Student: The target is the phage gp6-like head-tail connector protein from Clostridium perfringens, possibly one domain of it.
Target: MELEEIIELVGAYEEDKNYIKIVKDAVVEELKELIPNFDENKLTSRQKLIMLTFIQHFYDNKELFENNKTYMKTSINSMLIKEMFRSKP
Starting antibody, heavy and light chains: VH: QVQLVQSGAEVKKPGSSVKVSCKVSGGSINSFLINWVRQAPGQGLEWMGRIIPRRGSTNYAQKFQGRVTITADESTSTAYMELSSLRSEDTAVYYCARLELEYLTIIWGQGTMVTVSS VL: DIQMTQSPSSLSASVGDRVTITCQASQDIDTLLNWYQHKPGKAPNLLISDADILQTGVPSRFSGSGSGTHFTFTISSLQPEDIATYYCQHGFLEPPWTFGQGTKLEIK

Modelled complex:
Amino acid sequence: MELEEIIELVGAYEEDKNYIKIVKDAVVEELKELIPNFDENKLTSRQKLIMLTFIQHFYDNKELFENNKTYMKTSINSMLIKEMFRSKP
Amino acid sequence: QVQLVQSGAEVKKPGSSVKVSCKVSGGSINSFLINWVRQAPGQGLEWMGRIIPRRGSTNYAQKFQGRVTITADESTSTAYMELSSLRSEDTAVYYCARLELEYLTIIWGQGTMVTVSS
Amino acid sequence: DIQMTQSPSSLSASVGDRVTITCQASQDIDTLLNWYQHKPGKAPNLLISDADILQTGVPSRFSGSGSGTHFTFTISSLQPEDIATYYCQHGFLEPPWTFGQGTKLEIK
């Protein structure tokens, strides 16, 4: 996904472009650890939605991202587990 | 919880315009991707367009291009859909719908009946 | 643009029956398909997002499956309150949204 597309789809202000890039890079790093064969350049539709969800979450809740890298990792892991369990019968 | 509350029913004459409001209240303000959908009597659901309020960017269905205008006011958390040059075929219930990326859900307004009669 | 074709257009079944509705996309949409229940006088009610994600508060008798161009919606044991028109819909973040023509479900 292109950075400009990410900014639009999470509804970010244009002036926050550099912040969105930093958040995106951090989210991608954590998703690579949690999702086997995750490749930000070959996303499935569900992986794209998951990535955008986390980027939007930390964009709208900057304190969770800025205060502690551990909080960011824990939040992503918890939310990913919830989505994985919701999709299982 | 997030709720979408729409303006009340309207009766309009052919050739006039209608402007429906959709107020977003409660819950998270993380995303205001607001879509507009209508359903004419006896018909299916039909997408009209959407807005991304923080950016002011809009997309309209080709059928409504030139007649529909979607706007938003962030300060009041309200989106608007205006449809001009009304015809009897525009008689429908008009809905706003908001995407919630968290949990991949969509929240709908209660609908606004617009009747176009001569 | 993407066309969504639902089957059947209408369906009559008994309480307790398994009900299956299908949706065909004109091109590969991966999992970007939602299922709605729509009752007269009510807003559309999202049951299933992204092909198979059951929405909060939706009974477990509802399920969805599929990817690519062929999608299935199932009610495992039909209940009287399930009388409605059901729609598949393509799109989420990226416009346009496209709806299937709907399936009207009635109880025998």
Residues are numbered sequentially along each chain. What is the status of the structures and outcomes?

Tutor: All of them, good or bad, are computed estimates, not measurements.

Student: The first step edits heavy-chain Phe32Asn + heavy-chain Tyr103Phe + light-chain Leu93Ile, in CDR-H1, CDR-H3 and CDR-L3. What happens?

Tutor: The modelled interface improves, so all three edits carry forward. Heavy-chain Phe32 has no steady target contact, and Asn32 only grazes target Gln56. Tyr103 packs on target Arg86 and bonds through its backbone to Glu83 and Arg86; Phe103 keeps only the Arg86 backbone bond. Light-chain residue 93 moves from target Leu49 to Leu9. These contacts don't clearly explain the gain, and the edits can't be separated.

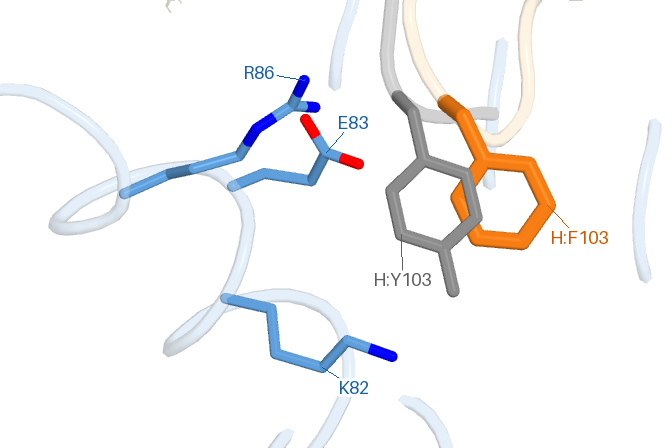
Heavy-chain Tyr103Phe near target Lys82, Glu83 and Arg86, with the old side chain gray, the new one orange and the target's residues blue. These views use one predicted model apiece and draw its polar contacts as dashes; only those that persist from model to model count as bonds in the text.

Student: Next, from that parent, is heavy-chain Arg50His + light-chain Ile53Pro + light-chain Leu54Phe. Two of these sit in CDR-L2.

Tutor: This ranks far worse, and the parent stays. Light-chain Ile53 packs on target Arg46 and Arg86, while Pro53 reaches only Lys82. Heavy-chain Arg50 and light-chain Leu54 lose their slight contacts, and the binder shifts. Heavy-chain Leu101 also loses target Leu52 and its backbone bond to Thr53. Proline's smaller, rigid side chain probably covers less here, but the step is a joint result.

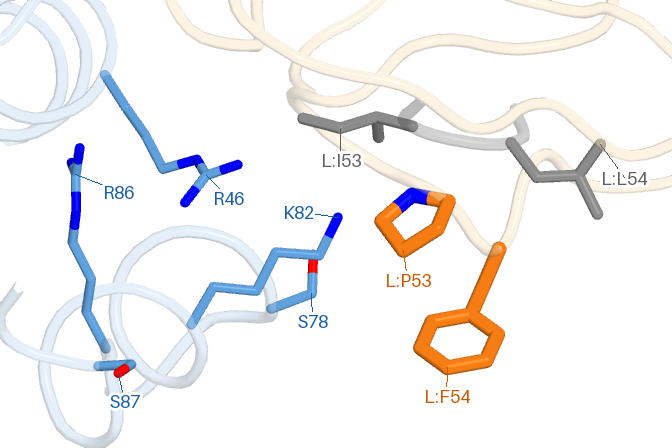
Light-chain Ile53Pro and Leu54Phe near target Arg46, Ser78, Lys82, Arg86 and Ser87.

Student: How about heavy-chain Arg55Lys + heavy-chain Leu104Tyr + light-chain Asp30Ser?

Tutor: The edited antibody is predicted to be a much weaker binder. In the parent, heavy-chain Arg55 forms a salt bridge with target Glu14 and hydrogen-bonds to the backbone of Ala12, Leu104 packs on Leu49, and light-chain Asp30 hydrogen-bonds to Ser45. The model can't place the edited antibody reliably, so there are no new contacts to compare and no single edit to blame. The parent is unchanged.

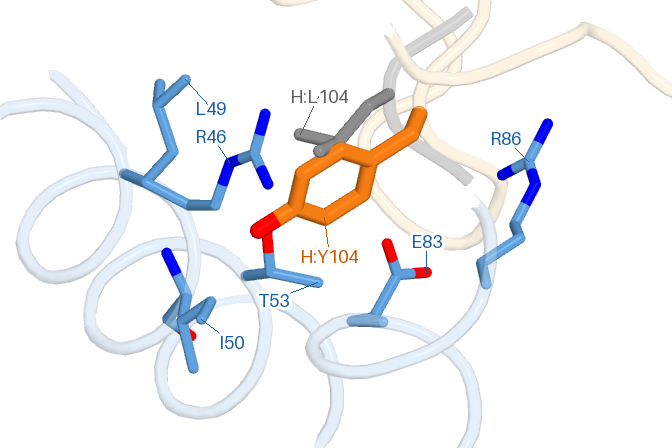
Heavy-chain Leu104Tyr, laid onto the earlier design's pose, near target Arg46, Leu49, Ile50, Thr53, Glu83 and Arg86.

Student: Heavy-chain Ile52Phe + light-chain Asp50Asn then changes one residue in CDR-H2 and one in CDR-L2.

Tutor: It ranks worse than the parent, which we keep. Heavy-chain Ile52 packs on target Glu8 and Gly11; Phe52 trades Glu8 for Val10. Light-chain Asn50 keeps the backbone bond to target Arg46 but loses the salt bridge, as expected when a negative charge becomes neutral. Framework Glu74 of the heavy chain also lets go of target Tyr13. Either edit could contribute.

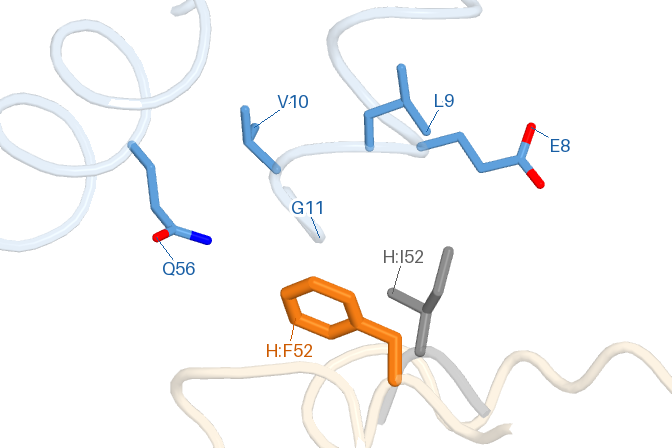
Heavy-chain Ile52Phe near target Glu8, Leu9, Val10, Gly11 and Gln56.

Student: And heavy-chain Leu101Phe + light-chain Leu32Ile + light-chain Glu94Asn?

Tutor: The modelled interface deteriorates, so none is kept. Heavy-chain Phe101 still packs on target Leu52, Thr53 and Gln56 and adds Leu9, but the backbone bond to Thr53 disappears. Light-chain Ile32 keeps Ser45 and loses Leu49. Light-chain Glu94 sits uncomfortably near target Glu5, yet it also packs on Leu9 and pairs with Lys48; Asn94 gives up both. Removing the like charge may therefore cost useful contacts too.

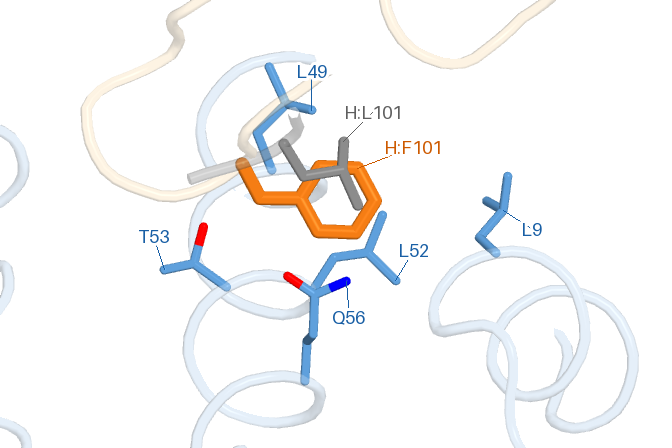
Heavy-chain Leu101Phe near target Leu9, Leu49, Leu52, Thr53 and Gln56.

Student: What if the same CDR-H3 position becomes charged, in heavy-chain Ser31His + heavy-chain Leu101Glu?

Tutor: That is predicted to destabilize the complex strongly; the parent stands. Leu101 gives up its packing on target Leu52, Thr53 and Gln56, and Glu101 ends up near Asp60, another negative charge. His31 packs on Asp60 where Ser31 hydrogen-bonds to it. Losing greasy contact and gaining repulsion plausibly hurts, though the two edits are tested together.

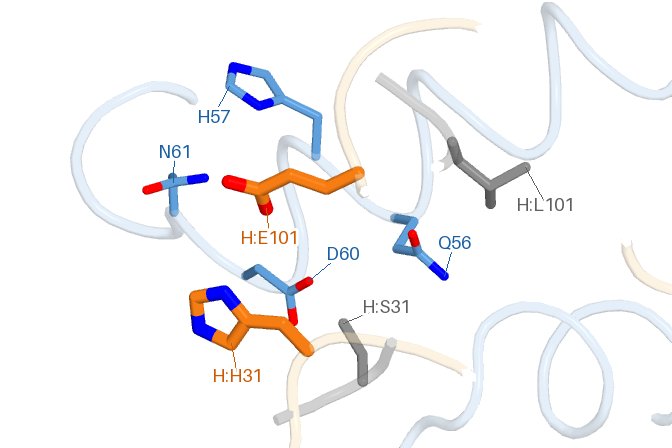
Heavy-chain Leu101Glu and Ser31His, with the old binder laid onto the new pose, near target Gln56, His57, Asp60 and Asn61.

Student: Now heavy-chain Ser57Leu + light-chain Leu32Ile. Does a larger side chain at the edge of CDR-H2 matter?

Tutor: The pair is expected to be a weaker binder, and it is dropped. Heavy-chain Leu57 packs on target Glu8, which Ser57 only grazes, but neighbouring Arg55 loses Glu8 and the backbone of Ala12. Light-chain Ile32 again loses Leu49. Perhaps bulky Leu57 crowds Arg55; the contacts can't settle it.

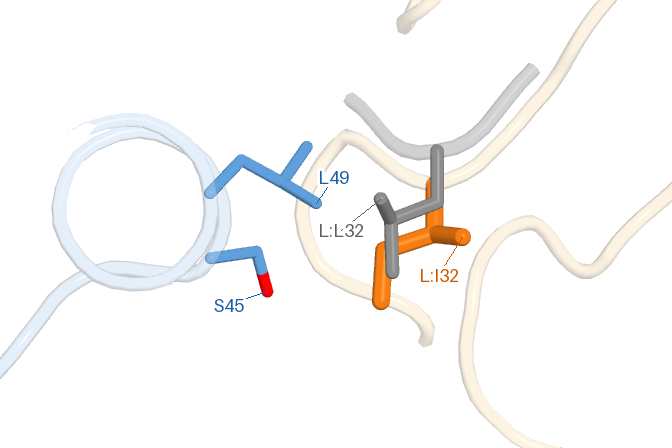
Light-chain Leu32Ile near target Ser45 and Leu49.

Student: The next step is heavy-chain Ser31Asn + heavy-chain Ile52Arg + heavy-chain Arg54Phe.

Tutor: It ranks far below the parent, which remains. Arg54 packs on target Gly11, Ala12 and Tyr13 and forms a salt bridge with Asp60; Phe54 only skims Tyr13. Arg52 gains a hydrogen bond to the backbone of Leu9 but loses Glu8, and Asn31 loses the bond to Asp60. Phenylalanine has no charge to offer Asp60, a likely part of the loss.

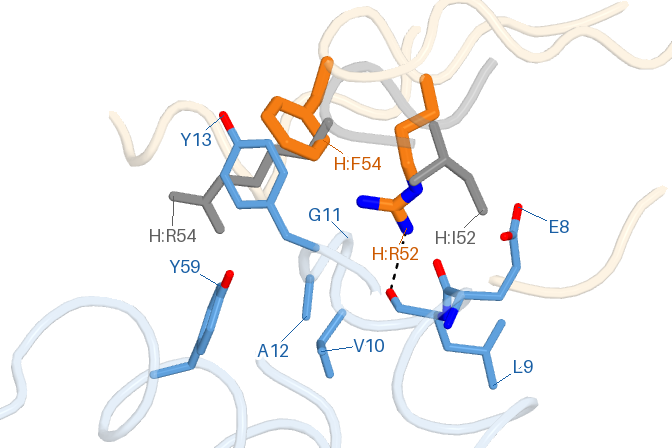
Heavy-chain Arg54Phe and Ile52Arg near target Glu8, Leu9, Val10, Gly11, Ala12, Tyr13 and Tyr59.

Student: Could heavy-chain Ser31Lys + heavy-chain Arg54His move the positive charge instead?

Tutor: It does move, but the complex is predicted to be destabilized, so the parent holds. Lys31 takes over the salt bridge with target Asp60, while His54 keeps Gly11, Ala12 and Tyr13 and hydrogen-bonds to the backbone of Ala12. Meanwhile Arg55 loses its own bond there, and Leu101 loses Gln56. The relocated charge doesn't make up for the whole change.

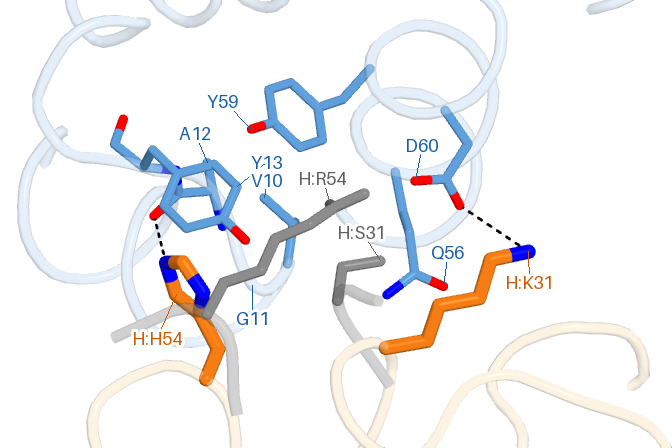
Heavy-chain Arg54His and Ser31Lys near target Val10, Gly11, Ala12, Tyr13, Gln56, Tyr59 and Asp60.

Student: Then comes heavy-chain Glu102Pro + light-chain Leu32Gly, in CDR-H3 and CDR-L1.

Tutor: This one ranks better and becomes the parent, with both edits kept. Heavy-chain Glu102 hydrogen-bonds to target His57 and packs on Met79; Pro102 packs only on His57. Light-chain Gly32 gives up Leu49 and barely meets Ser45. Elsewhere, light-chain Asp50 gains Leu49, and Ile53 gains Ser78 and Lys82. Small Gly32 may give the light chain room to settle, but neither edit can claim the credit.

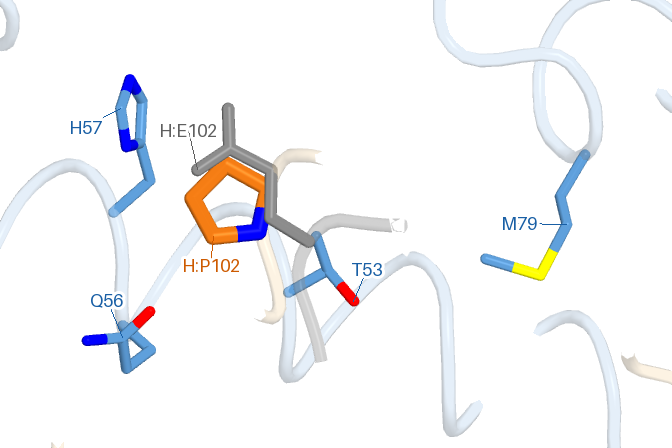
Heavy-chain Glu102Pro near target Thr53, Gln56, His57 and Met79.

Student: From the new parent, what does heavy-chain Pro102Val + heavy-chain Leu104Phe do?

Tutor: The modelled interface gets worse, and the edits are rejected. Val102 leaves target His57 for Thr53. Leu104 packs on Leu49 and Met79; Phe104 keeps Leu49 but swaps Met79 for Ile50 and Glu83. Light-chain Asp52 also loses its salt bridge with Lys82. More aromatic surface evidently isn't enough here.

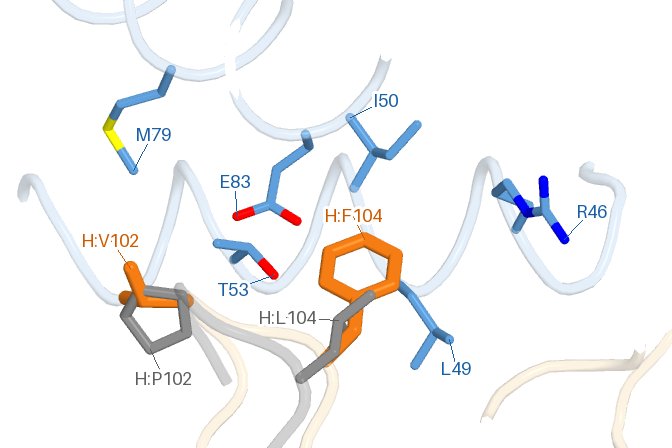
Heavy-chain Leu104Phe and Pro102Val, with the old binder laid onto the new pose, near target Arg46, Leu49, Ile50, Thr53, Met79 and Glu83.

Student: Heavy-chain Asn32Leu + light-chain Glu94Ser tries the Glu5 neighbour again. Does it help?

Tutor: No, it is expected to be a weaker binder than the parent, which stays. Light-chain Ser94 eases the like charge near target Glu5 but loses packing on Leu9. Heavy-chain Leu32 drops even the slight touch on Gln56, and Glu74 loses Tyr13. Shorter Ser94 probably can't reach Leu9, though its share of the result is unknown.

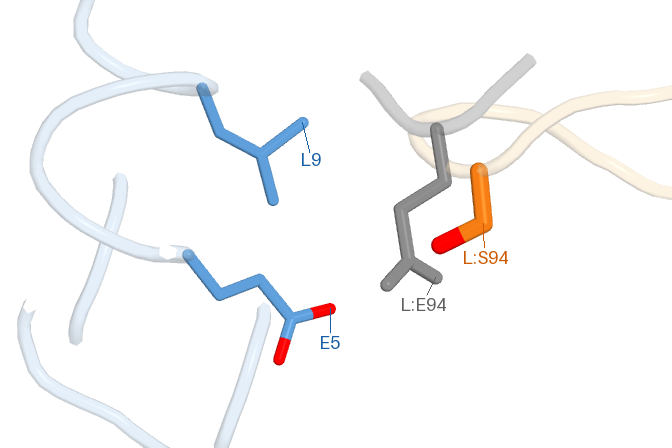
Light-chain Glu94Ser near target Glu5 and Leu9.

Student: And heavy-chain Asn30Asp + light-chain Ile93Thr?

Tutor: The pair ranks worse, so the parent is retained. Light-chain Ile93 packs on target Leu9, Leu49 and Leu52, whereas Thr93 holds only Leu9. Heavy-chain Asp30 loses a faint contact with Asp60, and the binder shifts. A more polar side chain likely suits that leucine cluster less well.

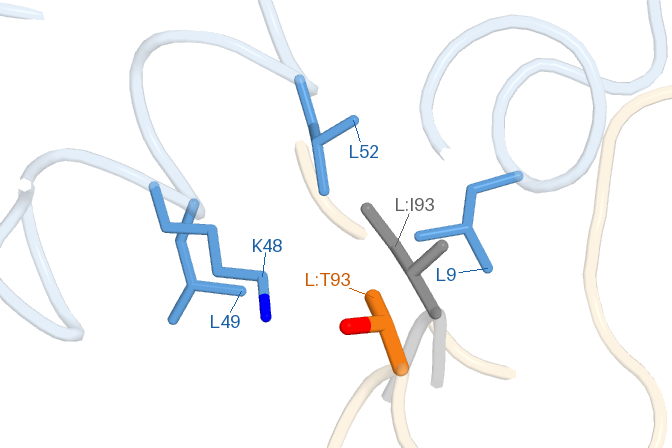
Light-chain Ile93Thr near target Leu9, Lys48, Leu49 and Leu52.

Student: Heavy-chain Arg54Lys + heavy-chain Leu104Phe keeps the positive charge at 54. Is that sufficient?

Tutor: Not in this combination: the complex is predicted to be much less stable, and the parent stands. Lys54 still packs on target Gly11, Ala12 and Tyr13, but loses Tyr59, the hydrogen bond to the backbone of Gly11 and the salt bridge with Asp60. Phe104 loses Met79. Charge alone apparently doesn't replace arginine's larger set of contacts.

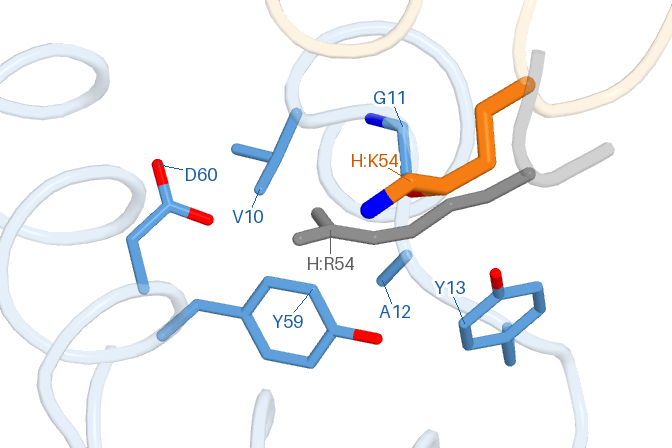
Heavy-chain Arg54Lys near target Val10, Gly11, Ala12, Tyr13, Tyr59 and Asp60.

Student: What about heavy-chain Asn32Arg + light-chain Ile29Thr + light-chain Phe92Val?

Tutor: The modelled interface deteriorates sharply, and nothing is kept. Heavy-chain Arg32 gains a salt bridge with target Asp60, but Arg54 loses the backbone of Gly11 and its packing on Tyr59. Light-chain Val92 loses Leu49, and Thr29 loses a faint touch on Ser45. Valine is smaller than phenylalanine, which may explain the lost packing.

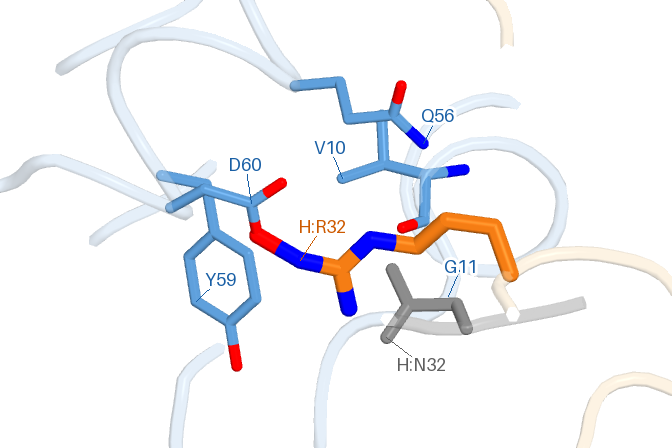
Heavy-chain Asn32Arg near target Val10, Gly11, Gln56, Tyr59 and Asp60.

Student: Next is heavy-chain Pro53Ala + light-chain Ile53Thr, at the same number on different chains.

Tutor: Together they rank worse, leaving the parent in place. Heavy-chain residue 53 has no steady target contact before or after. Light-chain Ile53 packs on target Arg46, Ser78, Met79 and Lys82; Thr53 keeps Met79 and hydrogen-bonds to Lys82. The smaller, more polar side chain probably covers less surface, but the pairing leaves some doubt.

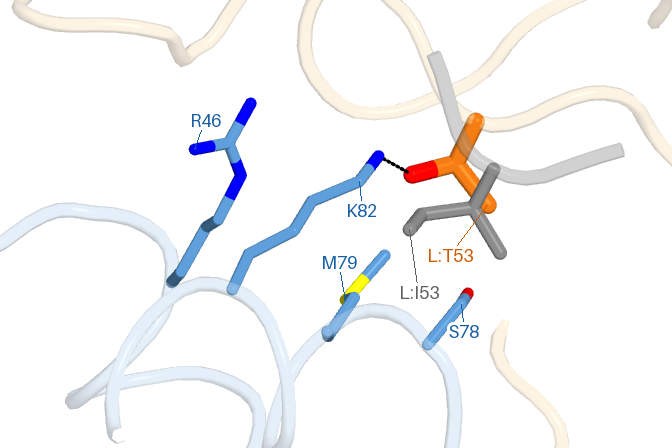
Light-chain Ile53Thr near target Arg46, Ser78, Met79 and Lys82.

Student: And heavy-chain Pro102Ser + light-chain Asp30Ser?

Tutor: This is expected to bind more weakly, so the parent is unchanged. Heavy-chain Pro102 packs on target His57, while Ser102 only brushes Thr53, Gln56 and His57. Light-chain Ser30 loses Asp30's hydrogen bond to the backbone of Ser45. Both edits weaken local contacts, so the loss can't be assigned to one.

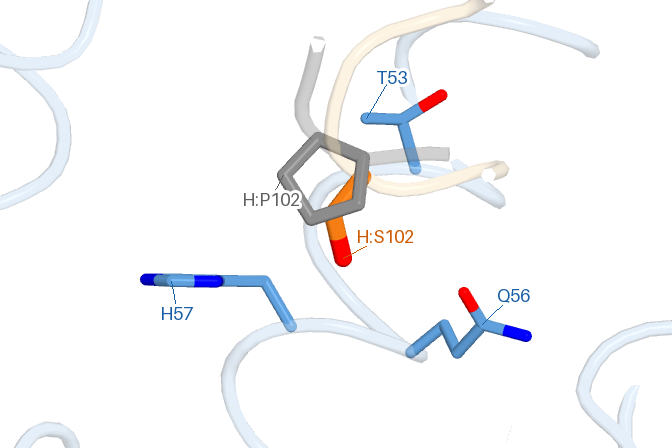
Heavy-chain Pro102Ser near target Thr53, Gln56 and His57.

Student: Which design is best overall?

Tutor: The parent that emerged from the Glu102Pro + Leu32Gly step, which also carries heavy-chain Phe32Asn and Tyr103Phe and light-chain Leu93Ile. It ranks far better than the start, with moderate confidence in its predicted interface.
Best design, heavy and light chains: VH: QVQLVQSGAEVKKPGSSVKVSCKVSGGSINSNLINWVRQAPGQGLEWMGRIIPRRGSTNYAQKFQGRVTITADESTSTAYMELSSLRSEDTAVYYCARLELPFLTIIWGQGTMVTVSS VL: DIQMTQSPSSLSASVGDRVTITCQASQDIDTGLNWYQHKPGKAPNLLISDADILQTGVPSRFSGSGSGTHFTFTISSLQPEDIATYYCQHGFIEPPWTFGQGTKLEIK

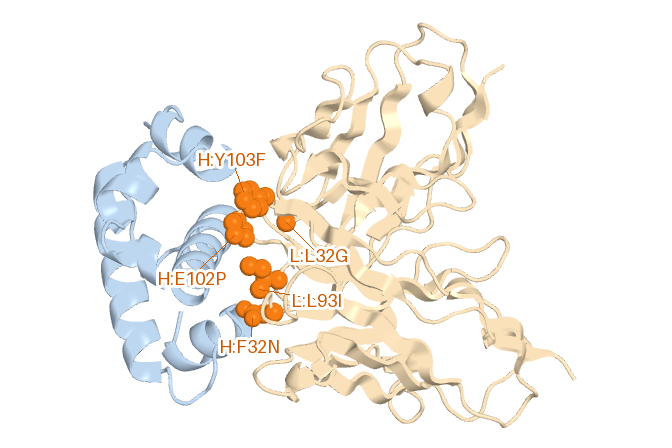
The whole complex, with the target pale blue, the binder pale orange and the side chains that differ from the start as orange spheres.

Student: So what does this target want from a binder?

Tutor: The predictions favor arginines at heavy-chain 54 and 55, facing target Asp60 and the acidic Glu8 and Glu14. At 54, Phe, His and Lys all appear in losing steps. They favor Ile at heavy-chain 52, and Leu at 101 and 104, against the target's greasy helix surface; avoid a negative charge at 101, and don't assume an aromatic ring improves any of the three. Pro102 does better in its combinations than Glu, Val or Ser.

On the light chain, keep Asp30 and Asp50 for target Ser45 and Arg46, Ile53 for the patch around Met79 and Lys82, and Phe92 and Ile93 for the leucines. Gly32 appears in a winning step, Ile32 only in losing ones. Glu94 looks awkward beside Glu5, yet neither Asn nor Ser improves on it in combination. Since every step joins several edits, these remain preferences, not proven single-residue effects.